Student: The target, a bacterial DUF134 domain-containing protein, offers a site where greasy side chains lie among acidic and basic ones. How can a nanobody cover the greasy parts without burying a charge unpaired?

The target is: MARPQRNRKICTGPNILQFAPAGATQTVQLTVDEYEALRWVDFEKLTHKEAAQLMDVSRTTVTEIYESARNKVAECIVTGKGLSIEGGNYHICDGHPKYGCTRQCEKRLNHPLYKTYNGKESTL

The starting nanobody is: QVQLVESGGGLVQPGGSLRLSCAASGFTNKIYDFNWYRQVPGQGLEWVTSITFAGRTYYADSVKGRFTVSRDNPKSTVSLQMNSLKPEDTGVYYCMAENLLSPGEVHWGQGTQVTVSS

Predicted complex (target, then binder):
Amino acid sequence: MARPQRNRKICTGPNILQFAPAGATQTVQLTVDEYEALRWVDFEKLTHKEAAQLMDVSRTTVTEIYESARNKVAECIVTGKGLSIEGGNYHICDGHPKYGCTRQCEKRLNHPLYKTYNGKESTL
Amino acid sequence: QVQLVESGGGLVQPGGSLRLSCAASGFTNKIYDFNWYRQVPGQGLEWVTSITFAGRTYYADSVKGRFTVSRDNPKSTVSLQMNSLKPEDTGVYYCMAENLLSPGEVHWGQGTQVTVSS
Repeated sequence: MARPQRNRKICTGPNILQFAPAGATQTVQLTVDEYEALRWVDFEKLTHKEAAQLMDVSRTTVTEIYESARNKVAECIVTGKGLSIEGGNYHICDGHPKYGCTRQCEKRLNHPLYKTYNGKESTL
Repeated sequence: QVQLVESGGGLVQPGGSLRLSCAASGFTNKIYDFNWYRQVPGQGLEWVTSITFAGRTYYADSVKGRFTVSRDNPKSTVSLQMNSLKPEDTGVYYCMAENLLSPGEVHWGQGTQVTVSS
């Protein structure tokens, strides 16, 4: 049986979906899960293993996604192409207070179970 | 074990400045994000600012442009420079640390009082 492709967990995705030099006529597609791997590894300075925990996939999967993302960004920079962020196999984090990222984002703070698991913080 | 100790609070006139410090000890390391919260009289806890392990900073709208958060990862310290202080900035300021990879691992300091009055 073929191994199922894991649905990668992402935080919220990018706010800006397109980048291009003026007059660019070609674009490279960066998928949303590729964006997320770049964000954790390069922007947040996590290891591949640490990013894998947050994306709910294997370390090897993060490495594959990350290397693909790096090649695409390099192509855009070297050849003067635009970058379009879309597609990919992912789901958006629901901010569950028990699992995943522990950052105090709007999703986590507004999660219905937040006070159940984090009542101490709410009573300070 | 893990401890956070805030310092640098005090009494200051409106328009003045204070620098808060949060000294962290007992941390194994490098992936903690730090936050500053304040308890304003008559209100609940208010998020003020965050700084990630990577050094990215985020600010509440009410303090943006006046407050600057910074960190020194080797020394496990976080600083909050507060400029152009207003009476509404009065409160107890708490440092809070989150282990990004360990859900539920949150550490709070005991707080330091900041009072802005003429």

Tutor: We can explore that by comparing each variant with the reference, the best design so far. All structures and binding effects here are predictions from modelled interfaces, not measurements. Numbering runs sequentially along each chain, without an antibody scheme. Swapped residues are always the binder's, and the partners they touch are the target's.

Student: Take Ala54→Val, Leu101→Phe and Ser102→Glu. Ala54 lies against Glu44 and Lys45, Leu101 meets Glu50, Gln53 and Leu54, and Ser102 grazes Thr102.

Tutor: The calculation strongly disfavors them, and no reliable pose emerges. Extra bulk or the new charge may be responsible, but the three swaps cannot be separated.

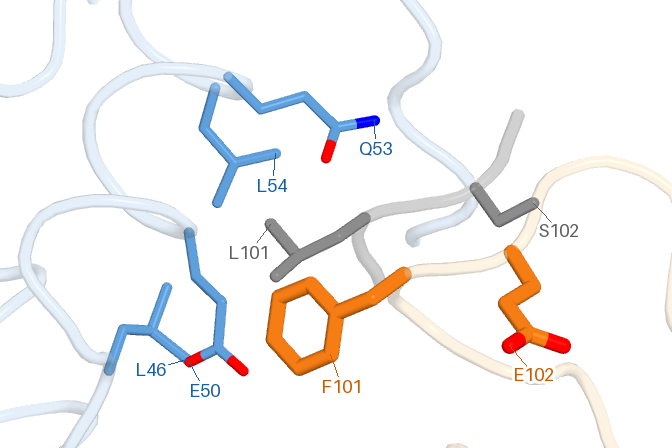
Leu101→Phe and Ser102→Glu near Glu50, Gln53 and Leu54, with old side chains gray, new ones orange and target residues blue. These views use one predicted model apiece and draw its polar contacts as dashes; the text follows the consensus of the predictions, so the two can differ.

Student: What about Arg56→His in CDR2, where the arginine rests on Phe43?

Tutor: It ranks higher and becomes the reference. Histidine keeps the Phe43 contact and adds a hydrogen bond to that residue's backbone. The shorter side chain probably holds its donor at a more suitable distance.

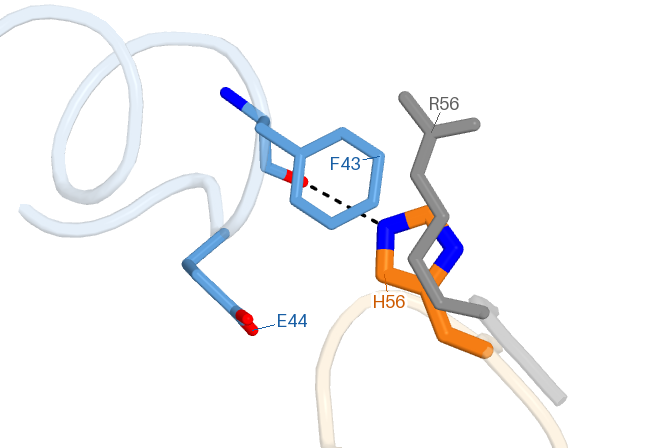
Arg56→His beside the target's Phe43 and Glu44.

Student: And Ile31→Arg with Pro103→Gln? Ile31 in CDR1 touches Leu46 and Glu50, while Pro103 in CDR3 covers the loop from Lys98 to Thr102.

Tutor: That is a predicted loss. Arg31 forms a salt bridge with Glu50, but Gln103 only skims the target, and the binder's Glu98 loses its bonds to Gln104 and Arg108. One new ion pair apparently cannot make up for a loosened CDR3.

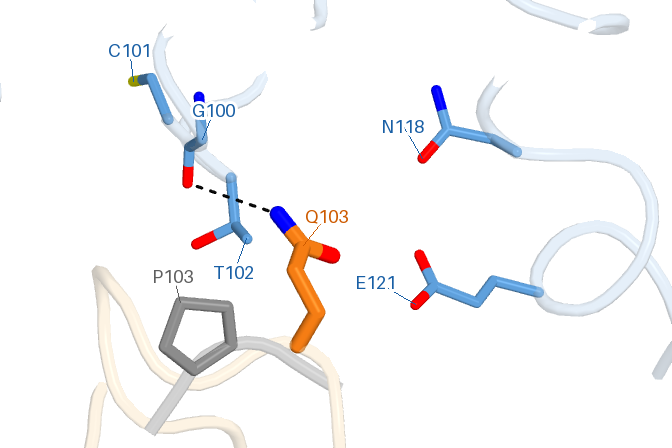
Pro103→Gln near Gly100, Thr102 and Asn118, with the old binder laid onto the new pose.

Student: Suppose we combine Ile31→His with Asp33→Ile. Ile31 still touches Leu46 and Glu50, and Asp33 has a salt bridge to Arg103.

Tutor: Predicted binding is improved, and both swaps carry forward. The pose shifts: His31 hydrogen-bonds to the Lys45 backbone, Ile33 settles on Thr102, and the binder's Thr52 and Ser50 bond to Glu44 and Gln104. These contacts seem to outweigh the lost salt bridge, though neither swap can claim the credit alone.

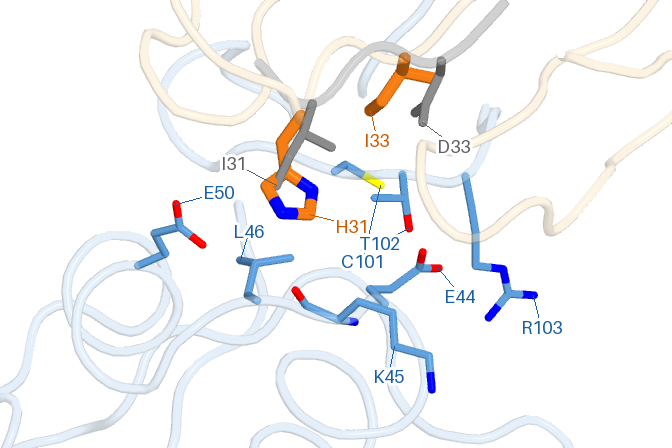
Ile31→His and Asp33→Ile among Lys45, Leu46, Thr102 and Arg103.

Student: How do His56→Met, Tyr58→Gln and Pro103→Gln fare? His56 bonds to the Phe43 backbone, Tyr58 brushes Phe43, Glu44, Thr102 and Arg103, and Pro103 touches Lys98 and Gly100.

Tutor: They rank much lower, without a dependable pose. Methionine's side chain cannot donate that hydrogen bond, and glutamine lacks proline's rigidity, so several supports may go at once.

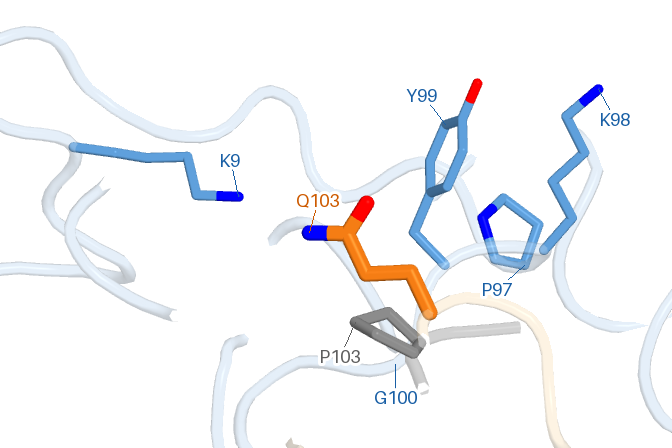
Pro103→Gln beside the target's Pro97, Lys98, Tyr99 and Gly100.

Student: Consider Asn35→Gln, Leu100→Tyr and Leu101→Gln. Asn35 hardly reaches Gln104. Leu100 nestles among Trp40, Leu46, Leu54, Gly100 and Thr102, and Leu101 touches Glu50 and Leu54 while its backbone bonds to Gln53.

Tutor: The predicted loss is large. In a shifted pose, Tyr100 reaches Leu46 and Glu50, Gln101 keeps only Glu50, and Gln35 has no lasting partner. Trp40 and Leu54 lose their leucine neighbors, which suggests that this patch prefers aliphatic side chains.

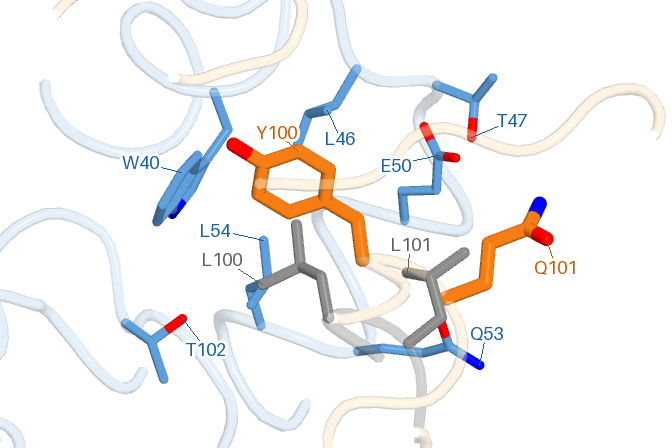
Leu100→Tyr and Leu101→Gln near Trp40, Leu46, Glu50 and Leu54.

Student: What of Tyr58→Ser with Leu100→Ile? The tyrosine has only its glancing contacts, and the leucine sits in that hollow by Trp40.

Tutor: The pair is disfavored by the calculation. The binder shifts, Ser58 makes no stable contact, and Ile100 retains only Thr102, although CDR1 gains bonds to Glu50. Isoleucine branches closer to the backbone and may fit the hollow poorly, but the serine could also contribute.

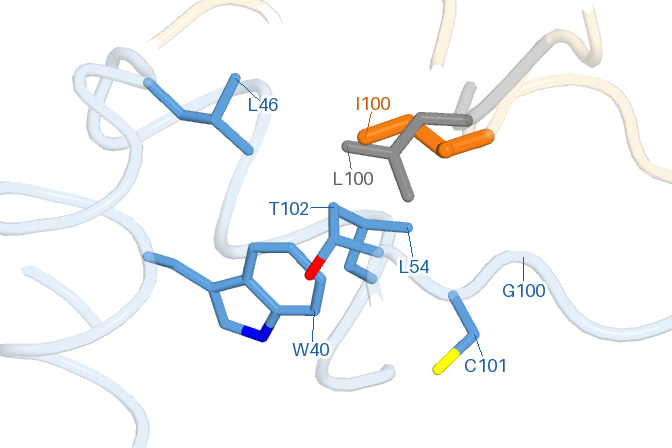
Leu100→Ile with Trp40, Leu46, Leu54 and Thr102.

Student: Then His56→Asn, Tyr58→Met and Glu105→Asp? His56 holds Phe43, Tyr58 skims the area around Arg103, and Glu105 has no steady partner.

Tutor: This gives a predicted gain, and all three enter the reference. Asn56 keeps both Phe43 interactions and adds a hydrogen bond to Glu44, Met58 lies against Arg103, and Asp105 stays free. Elsewhere, the binder's His31 bonds to Glu50 and its Tyr37 to Tyr114, while a few contacts lapse. An amide serving two partners and a flexible methionine are plausible reasons, though neither is isolated.

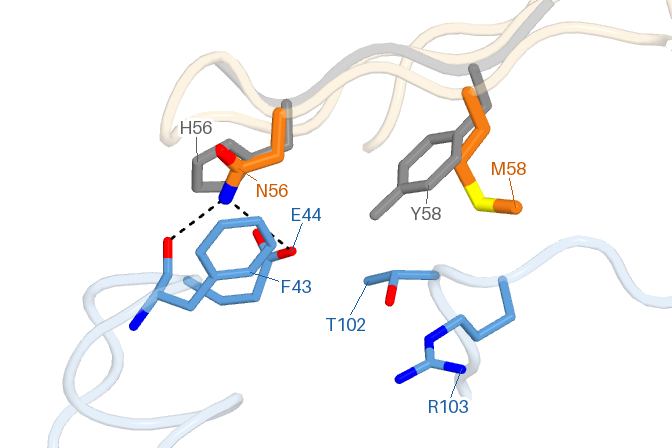
Tyr58→Met and His56→Asn beside Phe43, Glu44 and Arg103.

Student: What does Ile33→Asn do on its own? The isoleucine leans on Thr102.

Tutor: It is predicted to be strongly deleterious, leaving no trustworthy pose. Aspartate served here earlier, but with a salt bridge and a different pose. The present arrangement seems to rely on nonpolar contact with Thr102, which an amide supplies poorly.

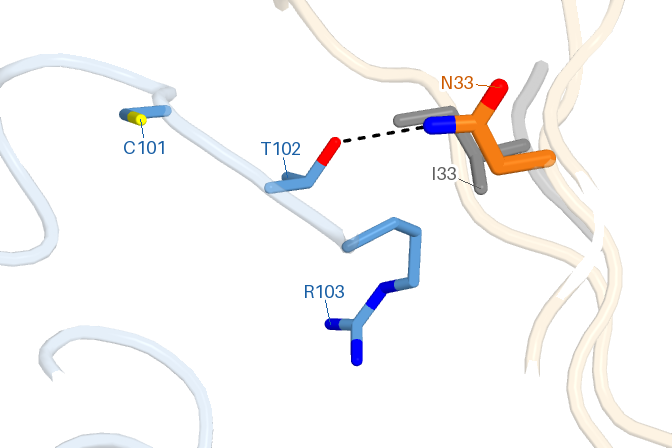
Ile33→Asn near the target's Cys101, Thr102 and Arg103.

Student: Could Pro103→Asp suit its surroundings? The proline now rests on Lys98 and Tyr99.

Tutor: Predicted binding is sharply reduced. Asp103 touches Lys98 without forming a salt bridge, loses Tyr99, and the pose moves. Proline probably provides both a nonpolar surface and a fixed bend in CDR3.

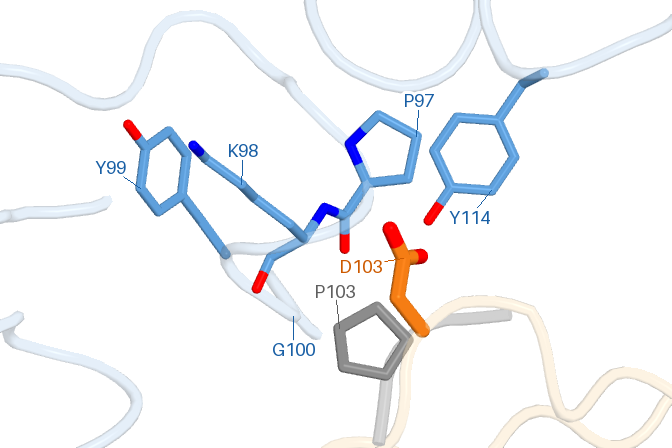
Pro103→Asp beside Lys98, Tyr99 and Gly100.

Student: Now take Asn56→His, Glu98→Asp and Gly104→Asp. Asn56 bonds to Phe43 and Glu44, Glu98 bonds to Gln104 and pairs with Arg108, and Gly104 grazes Tyr117.

Tutor: The variant falls far down the ranking. His56 keeps Phe43 but loses Glu44, and neither aspartate finds a steady partner. Asp98 has the same charge as glutamate but is one carbon shorter, so reach may matter, alongside the other swaps.

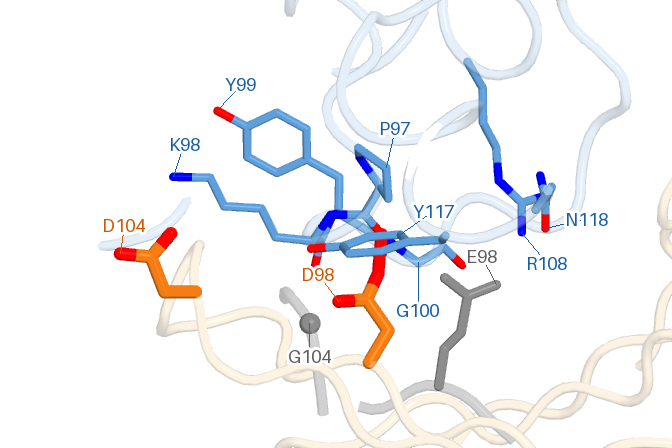
Glu98→Asp and Gly104→Asp with the target's Arg108, Tyr117 and Asn118.

Student: And Gly104→Asn with Val106→Leu? The glycine just meets Tyr117, and the valine sits against Asn118.

Tutor: Together they are heavily disfavored. Asn104 still only grazes Tyr117, Leu106 loses Asn118, and the binder's Met96 and Trp47 come away from Asn118 and Leu109. Larger side chains might reshape this end of CDR3, where glycine permits unusual backbone angles.

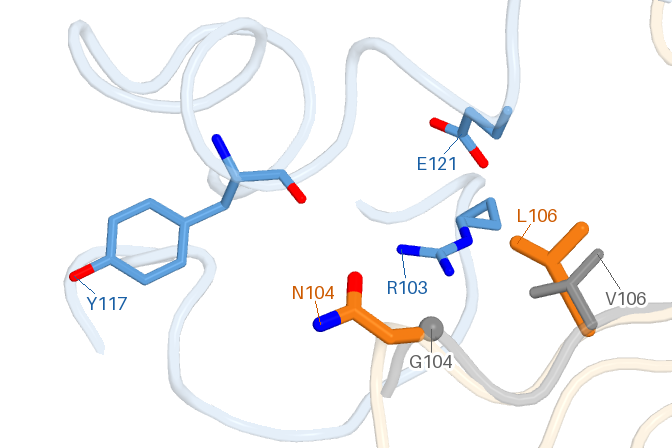
Val106→Leu and Gly104→Asn near Arg103, Tyr117 and Glu121, with the old binder laid onto the new pose.

Student: What happens with Met96→Leu, given that the methionine touches Asn118?

Tutor: It ranks lower. Leu96 has no persistent contact, and the binder's Trp47 loses Leu109. Methionine's longer, unbranched chain likely spans a gap that leucine cannot.

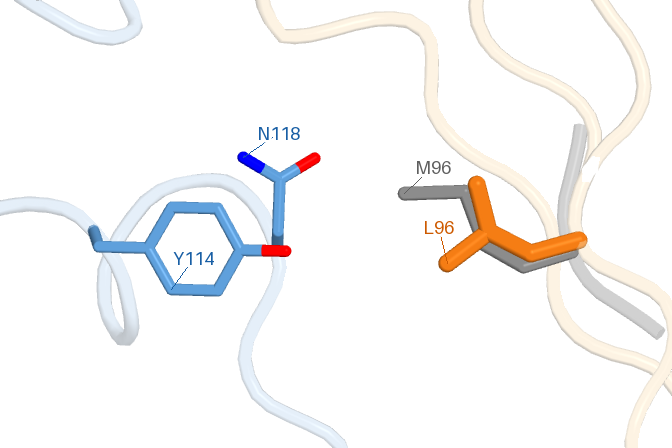
Met96→Leu near Tyr114 and Asn118.

Student: How about Thr52→Asp? The threonine hydrogen-bonds to Glu44 and also touches Thr102.

Tutor: A large predicted loss follows, with no credible pose. The swap replaces a hydroxyl donor with a negative charge beside Glu44, so repulsion is the likely cause.

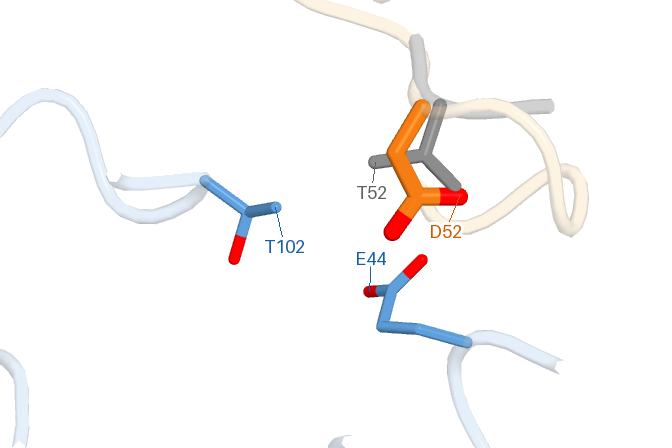
Thr52→Asp by Glu44 and Thr102, with the variant laid onto the earlier design's pose.

Student: And Leu100→Trp? The leucine currently contacts Trp40, Leu54, Gly100, Cys101 and Thr102.

Tutor: The calculation places it far below the reference. Trp100 touches Trp40, Glu44 and Leu46 in a shifted pose, giving up Leu54 and the target's loop. The ring seems too large for the space where leucine links helix and loop.

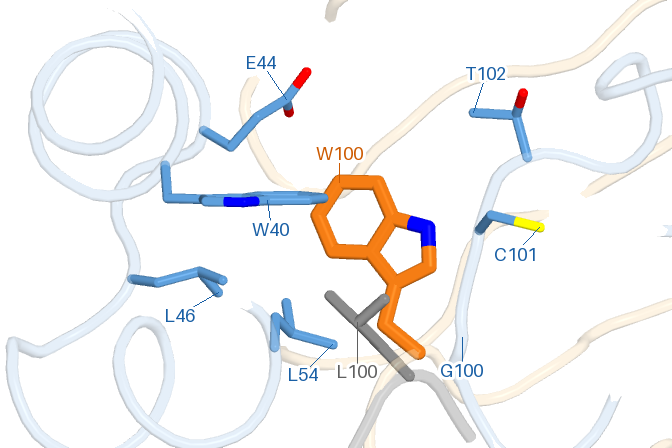
Leu100→Trp among Trp40, Glu44, Leu46, Leu54 and Thr102.

Student: What if Leu100→Arg comes with Pro103→Ala? The leucine occupies that same hollow, and the proline covers Lys98 and Tyr99.

Tutor: Predicted binding drops steeply. Arg100 makes a salt bridge with Glu44 and touches Cys101, but leaves Trp40 and Leu54, while Ala103 keeps only Lys98. The binder's Thr52 also loses its packing. The ion pair probably cannot repay so much lost nonpolar contact.

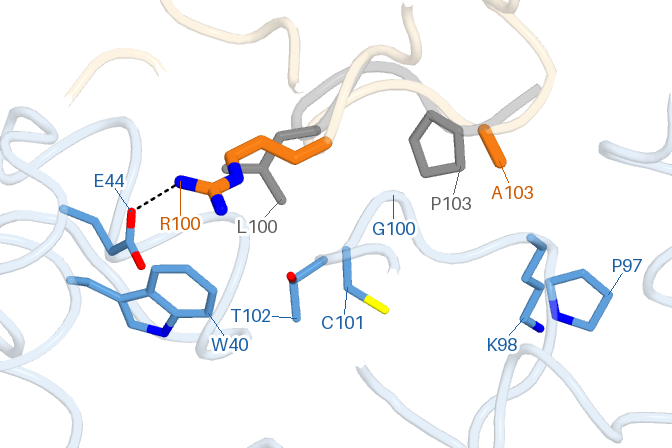
Leu100→Arg and Pro103→Ala near Trp40, Glu44, Lys98 and Cys101.

Student: Where do Ile33→Val and Glu98→Thr lead? Ile33 touches Thr102, and Glu98 engages Gln104 and Arg108.

Tutor: They are predicted to be deleterious. Val33 preserves the Thr102 contact, whereas Thr98 holds neither partner. That points toward the missing glutamate, although valine is not tested separately.

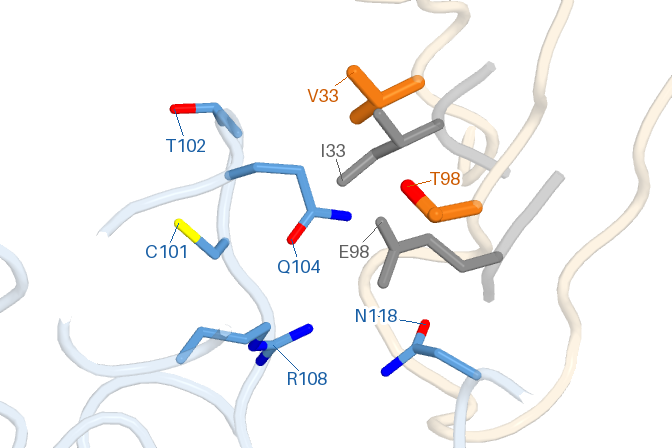
Glu98→Thr and Ile33→Val with Thr102, Gln104 and Arg108.

Student: Which design comes out best overall?

Tutor: The one carrying Ile31→His, Asp33→Ile, Arg56→Asn, Tyr58→Met and Glu105→Asp. It ranks far higher than the start, with moderate confidence in its predicted interface.

Its sequence is: QVQLVESGGGLVQPGGSLRLSCAASGFTNKHYIFNWYRQVPGQGLEWVTSITFAGNTMYADSVKGRFTVSRDNPKSTVSLQMNSLKPEDTGVYYCMAENLLSPGDVHWGQGTQVTVSS

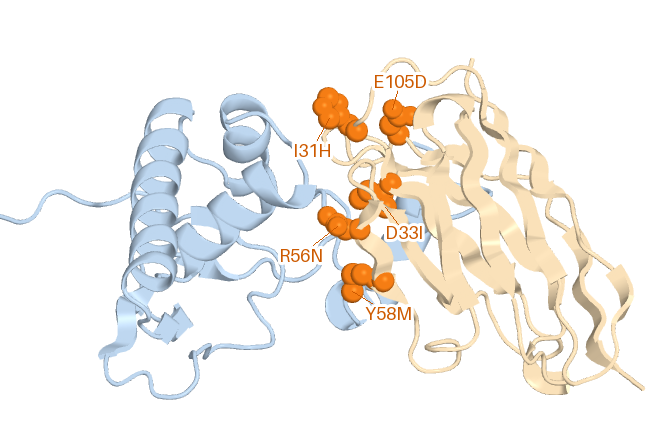
The final complex, with the target pale blue, the binder pale orange and side chains that differ from the start as orange spheres.

Student: So what does this target want from a binder?

Tutor: The predictions favor a close nonpolar fit in CDR3: Leu100 between the target's Trp40, Leu54 and the loop at Cys101, Leu101 against its Gln53 and Leu54, and Pro103 on its Lys98 and Tyr99. The binder's Ile33 supplies nonpolar contact with Thr102, its Met58 with Arg103, and its Met96 and Val106 with Asn118. Framework residues Tyr37, Trp47 and Trp108 extend the interface.

Around these, they favor hydrogen-bond donors facing the target's acids: His31 for Glu50, Thr52 for Glu44, and Asn56 for both Glu44 and the Phe43 backbone. The binder's Glu98 appears to need its full length to reach Gln104 and Arg108.

They argue against an acid at binder position 52, an amide at 33, shorter side chains at 96 or 98, and replacing Leu100 or Pro103. With less certainty, they also discourage added bulk at 104 and 106. A new salt bridge is not favored when it comes with lost CDR3 packing.